The target is a DUF2283 domain-containing protein from the Microgenomates group.

Target sequence: MKVHYDENEDILMIELARKKIDDSYEVDHGFVSVSEKGEPVLVEIFKASEFFKRESKVLPREIKQKFFANF

Starting nanobody, numbered sequentially along the chain: QVQLVESGGGLVQAGGSLRLSCAASGSISRIRFMGWYRQAPGKERELVAAIHTGEGWTYYADSVKGRFTISRDNAKNTVYLQMNSLKPEDTAVYYCAAGPAFLQRDYWGQGTQVTVSS

Folding the sequences together gives this model.
């Protein structure tokens, strides 16, 4: 699992697998991209800085660090 | 192999409108996102608008919300950017980009110049 933050677009990318993306589906804060067999490959979280500011008020610190610790 | 061809740029007075087109051809079966970036002289390229080819999802930069509209013609594999209420700050080279995921921008057009005079 690889995590990358794109500062220019404010998007957090989480690569779940090294497979070709066949399709993508909208979720609350971005997109989940899947392989031909429907396996999760990539998660893109939009407006990630707003997500962290909002969630830092209500989320335990250890959950935030676990989510982004591999960055 | 994907080719993106932009058209529709030009010179327009402030307050005017332009419509940009980006036609995609080639091996497009896995293209899920198309969008527009712009780059003004001396500035970084910035995302303007994007659209998901299979869903009704769209994205707009804050600087263009309410003035620009992205749309898609499924039959022609073409994406449009309708630019209304243009400002001199919108002056830039506009690039079409496409890929299988929002930030996997594998393919780029050569750009089309938009110049907005005051």
């Amino acid at each position: 699992m690889k995590v990358h933050y794109d500062e220019n677009e404010d998007i957090l990318m989480i690569e779940l697998a090294r497979k070709k993306i066949d399709d993508s589906y909208e979720v609350d804060h971005g997109f989940v991209s899947v392989s031909e067999k429907g396996e999760p490959v990539l998660v893109e979280i939009f407006k990630a800085s707003e997500f962290f500011k909002r969630e830092s008020k209500v989320l335990p610190r250890e959950i935030k660090q676990k989510f982004f610790a591999n960055f | 192999q994907v080719q993106l061809v932009e058209s529709g740029g030009g010179l327009v007075q402030a307050g005017g409108s332009l419509r940009l087109s980006c036609a995609a051809s080639g091996s497009i079966s896995r293209i899920r996102f198309m969008g527009w970036y712009r780059q003004a002289p001396g500035k970084e390229r910035e995302l303007v608008a994007a659209i998901h080819t299979g869903e009704g999802w769209t994205y707009y930069a804050d600087s263009v919300k309410g003035r620009f509209t992205i749309s898609r013609d499924n039959a022609k594999n073409t994406v449009y950017l309708q630019m209304n209420s243009l400002k001199p700050e919108d002056t830039a080279v506009y690039y079409c980009a496409a890929g299988p995921a929002f930030l996997q921008r594998d393919y780029w057009g050569q750009g089309t110049q938009v110049t907005v005079s005051s």

All structures and binding effects here are computed rather than measured, and would need confirming by experiment.

The first round makes F33W/G54R, and following these mutations the target is predicted to be bound worse than by the parent, the starting nanobody. Phe33 in CDR1 rests against the target's Phe31, while Gly54 in CDR2 has no lasting partner. Both replacements add bulk, but the variant cannot be placed reliably on the target, so neither can be singled out. The parent stays.

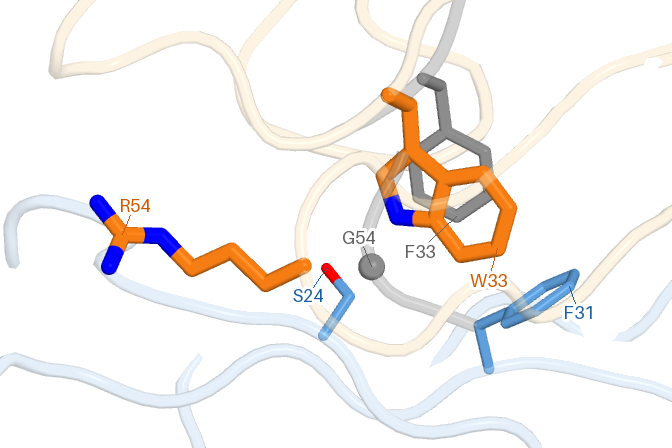
F33W/G54R near the target's Ser24 and Phe31, with old side chains in gray, new ones in orange and target residues in blue. The close-ups each come from a single predicted structure, whose polar contacts are dashed; only those that persist from model to model count as bonds in the text.

F102Y is evaluated next, and the computed call on binding is neutral. Phe102 in CDR3 lies against the target's Ile11 and Phe46 and makes a backbone hydrogen bond to Glu44. Tyrosine preserves all of this, and also touches and hydrogen bonds to the target's Glu9. The extra bond may only repay the cost of taking both polar groups out of water. The parent keeps Phe102.

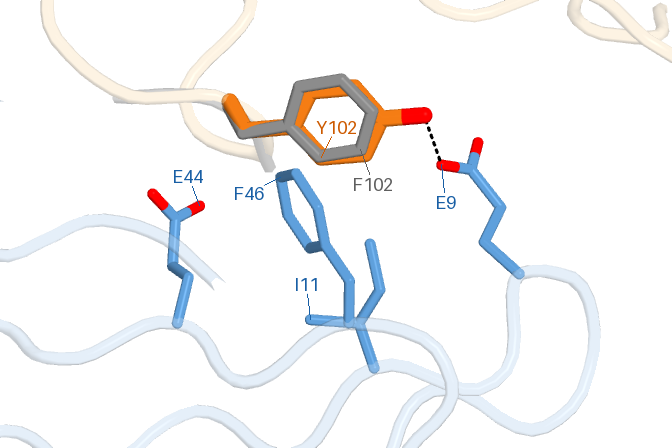
F102Y with the target's Glu9, Ile11, Glu44 and Phe46.

Swapped into the parent, F33W/F102G is expected to impair binding. The pair enlarges the ring that meets the target's Phe31 and deletes the one that covers Ile11 and Phe46. Glycine also makes a loop more flexible, which could loosen the backbone bond to the target's Glu44. With no dependable model of the complex, these remain possibilities, and both mutations are dropped.

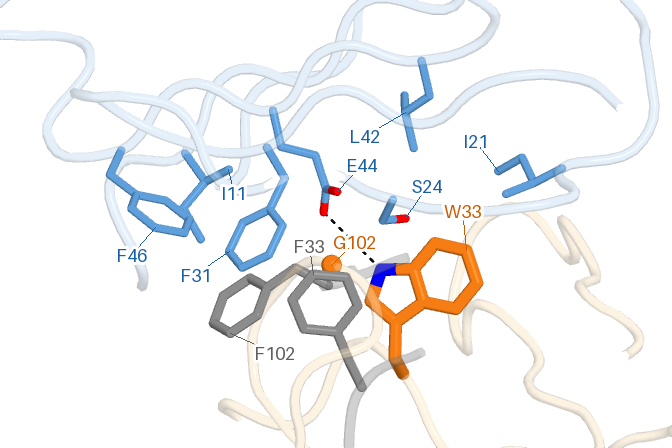
F33W/F102G with target residues including Ile11, Phe31, Glu44 and Phe46.

With F102G/L103M, predicted binding goes down. In the parent, Leu103 in CDR3 touches the target's Asp6, Ile11 and Met13 and, like Phe102, bonds to Glu44 through the backbone. Methionine is still hydrophobic, so losing the neighboring ring is the more drastic change, but the variant's position is uncertain and the effects cannot be separated. Neither is kept.

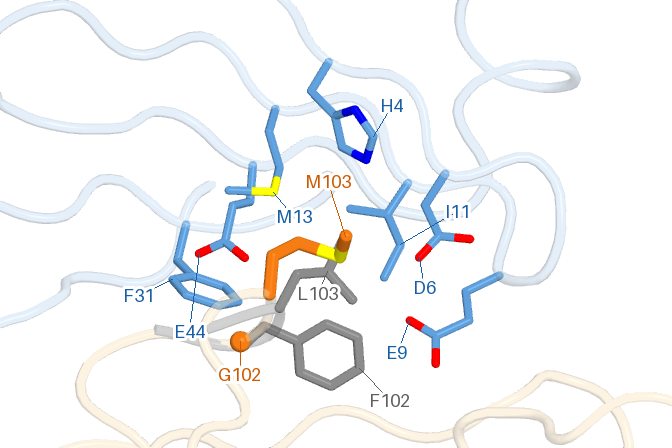
F102G/L103M with target residues including Asp6, Ile11, Met13 and Glu44.

Modelled affinity after F33V/H52Y stands below that of the parent. Phe33 and the CDR2 residue His52 both lean on the target's Phe31, and His52 also hydrogen bonds to Ser24. Shrinking one and lengthening the other could spoil that shared fit, although no trustworthy arrangement emerges to show it. The parent is unchanged.

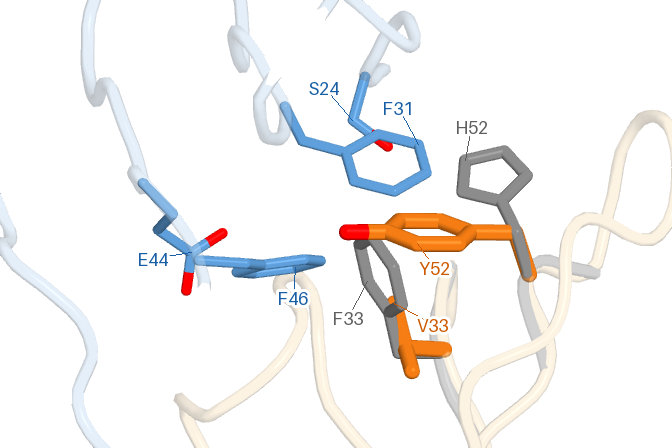
F33V/H52Y laid onto the parent's pose, with the target's Ser24, Phe31, Glu44 and Phe46.

Following F33W/F102Y, the target should be bound worse than by the parent, according to the prediction. The variant has no clear binding mode, so its contacts cannot be compared. Because F102Y alone is neutral, suspicion falls on Trp33, which may be too large for the space this parent leaves beside the target's Phe31. The pair is discarded.

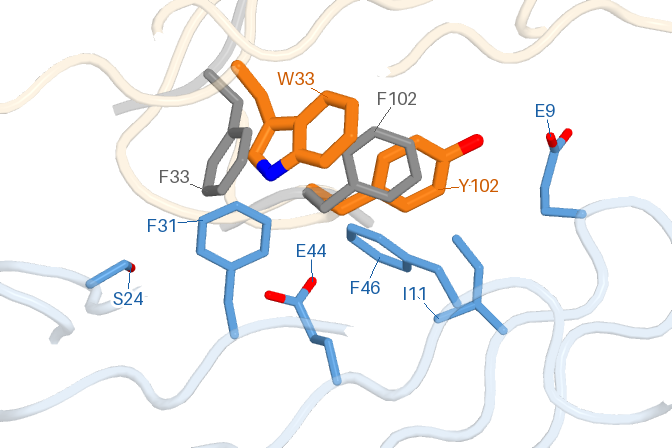
F33W/F102Y with target residues including Glu9, Ile11, Phe31 and Phe46.

For S29R/R32H, both in CDR1, the computed verdict on binding is favorable. Ser29 has no regular contact, whereas Arg29 forms a salt bridge with the target's Asp22. His32 gives up the salt bridge from Arg32 to the target's Asp23, but still touches that residue, and now also lies against Asp22 and hydrogen bonds to its backbone. The loop thus engages both aspartates, which plausibly explains the gain, though the credit belongs to the pair. This variant becomes the parent.

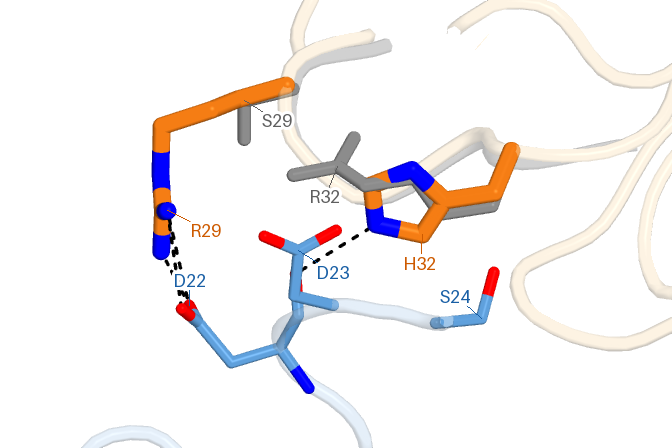
S29R/R32H with the target's Asp22, Asp23 and Ser24.

Introduced into the new parent, Q104L boosts predicted binding. Gln104 in CDR3 only grazes the target's Ile21 and Leu42, while leucine settles against Met13 and Leu42. A polar amide has little to offer these greasy side chains, so the gain probably comes from burying hydrophobic surface. Leu104 is carried forward.

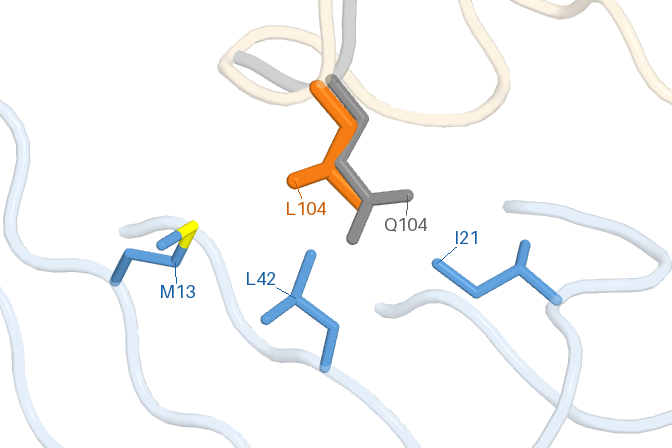
Q104L with the target's Met13, Ile21 and Leu42.

The expected effect of R29D/F102Y is that binding falls. Asp29 loses the salt bridge and hardly reaches the target's Asp22, which now carries the same charge. Tyr102 again bonds to the target's Glu9. Around them, the binder's Arg105 gains a salt bridge to Glu9 as Leu47 loses touch with it, and His32 and His52 adjust around the target's Ser24. Since F102Y was neutral earlier, the charge reversal is the likelier cause. The parent is retained.

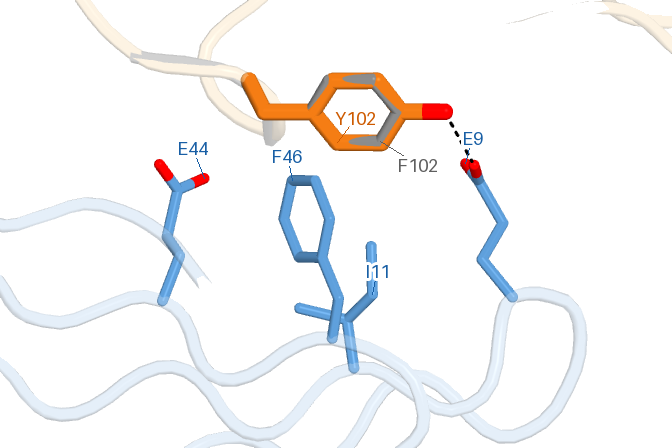
F102Y with the target's Glu9, Ile11, Glu44 and Phe46.

Predicted affinity after W57E/F102V lies far below the parent's. Trp57 in CDR2 spreads over the target's Glu26, Phe31 and Phe46, and Phe102 covers Phe46 and Ile11. The mutations remove both rings from this largely hydrophobic surface and may bring a negative charge up against Glu26. Either could be costly, but the complex is too uncertain to say which. Both are set aside.

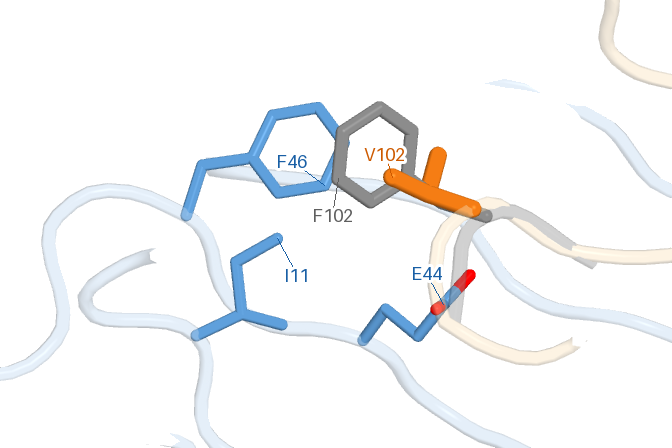
F102V with the target's Ile11, Glu44 and Phe46.

Following R29N/W57R, the target is predicted to be bound far worse than by the parent. Asn29 loses the salt bridge to the target's Asp22 and finds no substitute. Arg57 forms one with the target's Glu26 but abandons Phe31 and Phe46, while His32 and His52 again shift around Ser24. One new charge pair apparently cannot make up for both a lost pair and an uncovered aromatic patch. Neither mutation goes forward.

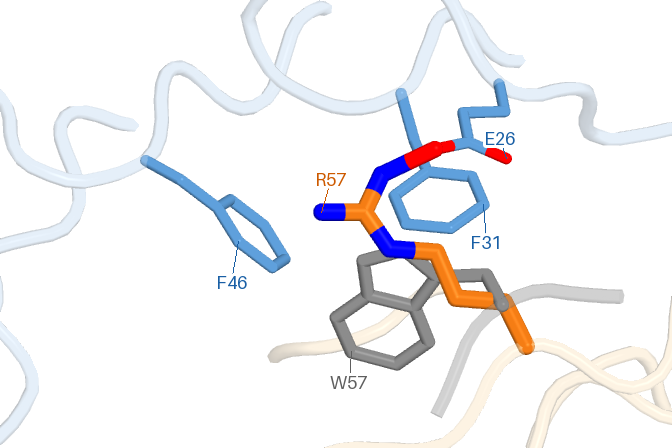
W57R with the target's Glu26, Phe31 and Phe46.

F33W is evaluated on its own, and the computed call is strongly unfavorable. The parent's Phe33 sits against the target's Phe31, but with tryptophan there the nanobody finds no convincing placement. This isolates Trp33 as harmful in the present surroundings. Crowding is a reasonable guess, since the binder's His52 and bulky Trp57 already converge on the same target ring. Phe33 stays.

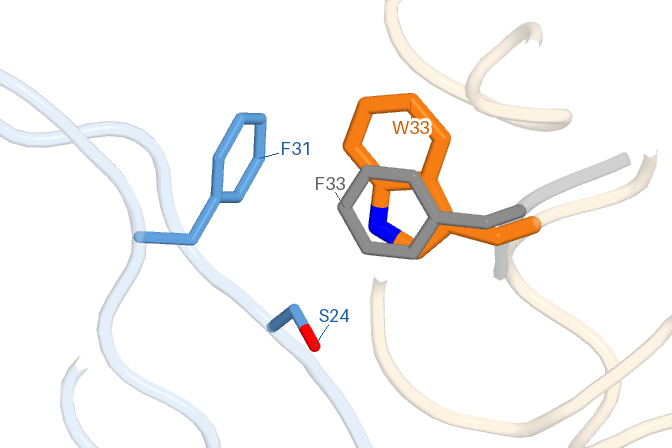
F33W with the target's Ser24 and Phe31.

Swapped into the parent, E55R/L104F is expected to impair binding severely. Glu55 in CDR2 lies close to the like-charged Glu26 of the target, so on charge alone arginine should suit it. However, arginine is long, and phenylalanine may overfill the spot where Leu104 meets the target's Met13 and Leu42. Lacking a reliable structure, the contacts cannot explain the loss, and the pair is dropped.

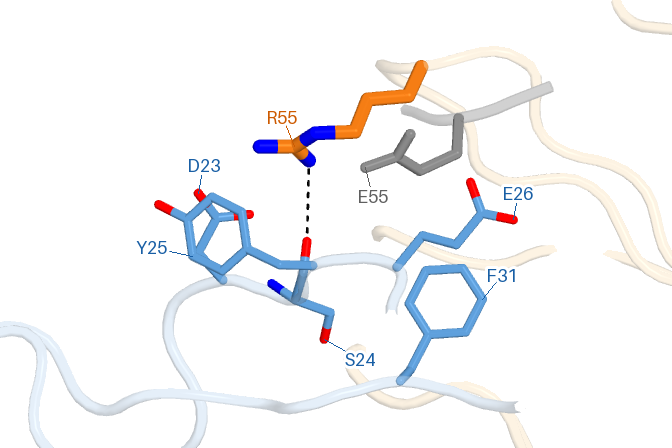
E55R with target residues including Asp23, Ser24, Glu26 and Phe31.

With E55S/Y59P, both in CDR2, modelled binding goes up. Small, neutral Ser55 nestles against the target's Glu26 without the repulsion that Glu55 brings. Tyr59 only brushes the target's Glu9, and Pro59 has no consistent partner, while the binder's Phe102 now reaches Glu9. Relief of the charge clash is an appealing explanation, but proline could also help by shaping the backbone. Both mutations enter the parent.

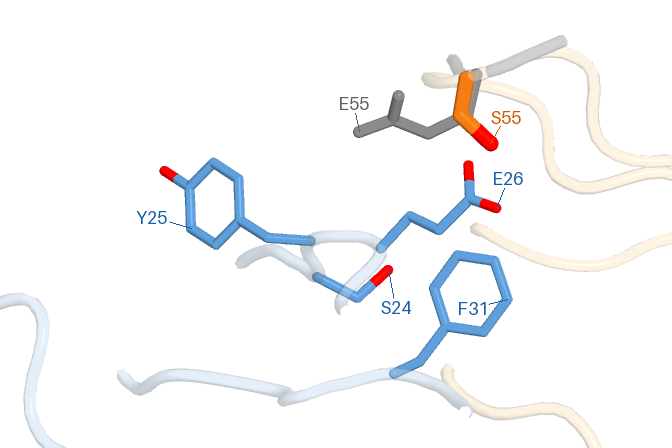
E55S with the target's Ser24, Tyr25, Glu26 and Phe31.

Computed affinity after H52Q/F102M stands far below that of the parent. Gln52 still touches the target's Phe31 but loses the hydrogen bond to Ser24. Met102 keeps Ile11, Phe46 and the backbone bond to Glu44, yet lets go of Glu9. New contacts from the binder's Phe33 to Phe46 and Tyr37 to Glu9 do not compensate. Two rigid rings have become flexible chains, which may fit less snugly and cost more to order. The parent stays.

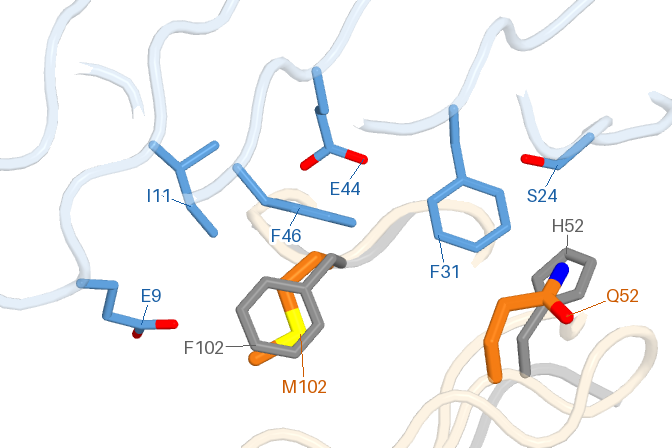
H52Q/F102M with target residues including Ile11, Ser24, Phe31 and Phe46.

Following F33W/W57T, the target is predicted to be bound better than by the parent. Trp33 now spans the target's Phe31 and Phe46, where Phe33 reaches only Phe31. Thr57 gives up the contact of Trp57 with Phe46, stays against Phe31 and hydrogen bonds to Glu26. The binder's His32 also picks up Ser24.

Every earlier variant with Trp33 also had Trp57, so shrinking position 57 probably makes room for the larger ring. W57T is not tested alone, and Ser55 and Pro59 may contribute too, but the lesson is that a mutation's value depends on its neighbors. The pair is carried forward.

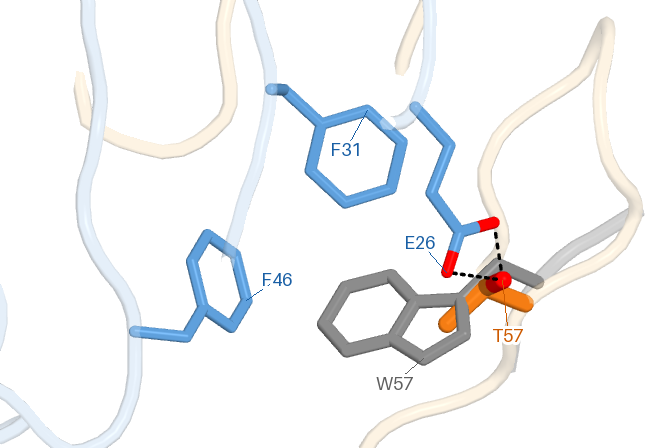
W57T with the target's Glu26, Phe31 and Phe46.

L103Y is assessed for its effect on binding, and the prediction is unfavorable. Tyr103 adds a hydrogen bond to the target's Asp6 and keeps Met13 and the backbone bond to Glu44, but loses Ile11. The binder's Leu47 and Phe102 slip off Glu9, His32 leaves Ser24, and Lys65 approaches the target's like-charged Lys47. Despite new contacts from Arg105 to Glu9 and Pro59 to Phe46, the larger ring seems to nudge the nanobody into a poorer fit. Leu103 is retained.

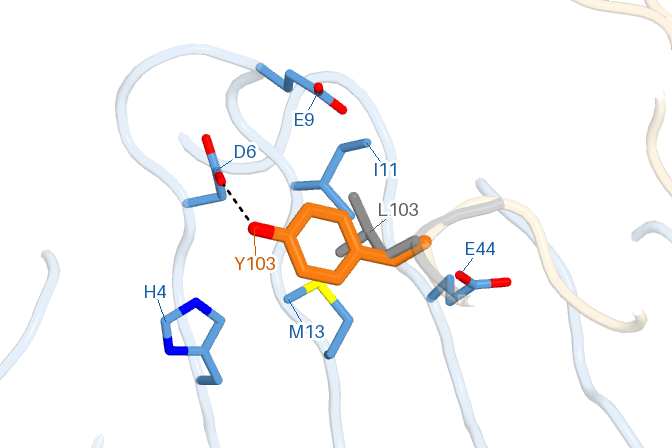
L103Y with target residues including Asp6, Ile11, Met13 and Glu44.

The best design overall carries S29R/R32H/F33W/E55S/W57T/Y59P/Q104L. Its interface is modelled with confidence, and it is predicted to bind far better than the starting nanobody.

Final sequence: QVQLVESGGGLVQAGGSLRLSCAASGSIRRIHWMGWYRQAPGKERELVAAIHTGSGTTPYADSVKGRFTISRDNAKNTVYLQMNSLKPEDTAVYYCAAGPAFLLRDYWGQGTQVTVSS

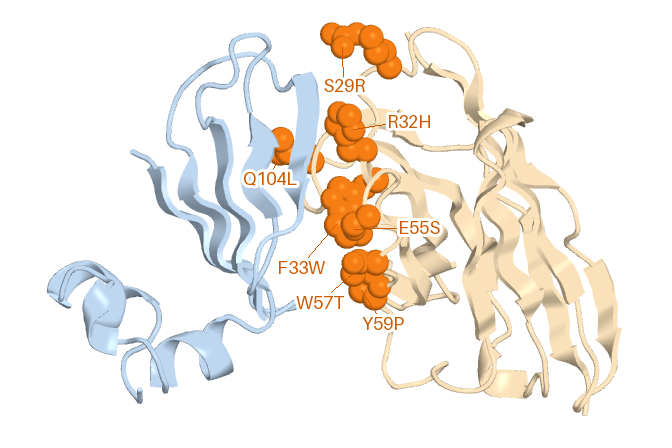
The final complex, with the target in pale blue, the binder in pale orange and side chains that differ from the start as orange spheres.

The predictions favor a binder that covers this target's hydrophobic strand residues and meets the surrounding acids with positive or neutral polar groups. In CDR3, that means an aromatic ring at position 102, phenylalanine or tyrosine, over the target's Ile11 and Phe46. Leucine suits position 103, against Ile11 and Met13, and position 104, against Leu42. Positions 102 and 103 also hold the target's Glu44 through backbone hydrogen bonds, and Pro100 rests on Ile21.

The target's Phe31 and Phe46 call for one tryptophan, at binder position 33 or 57, with Trp33 beside a small Thr57 the preferred arrangement. His52 links the target's Phe31 and Ser24, while the hydroxyls of Ser55 and Thr57 bond to Glu26. In CDR1, Arg29 and Arg30 pair with the target's Asp22, and His32 bonds to its backbone.

The models argue against two tryptophans crowding the target's Phe31, acidic side chains facing Asp22 or Glu26, and tyrosine at binder position 103. Every variant without a ring at 102 also fares worse, though each carries a second mutation. Above all, a new hydrogen bond or salt bridge is not expected to pay when it comes at the expense of hydrophobic contact that the binder does not make up elsewhere.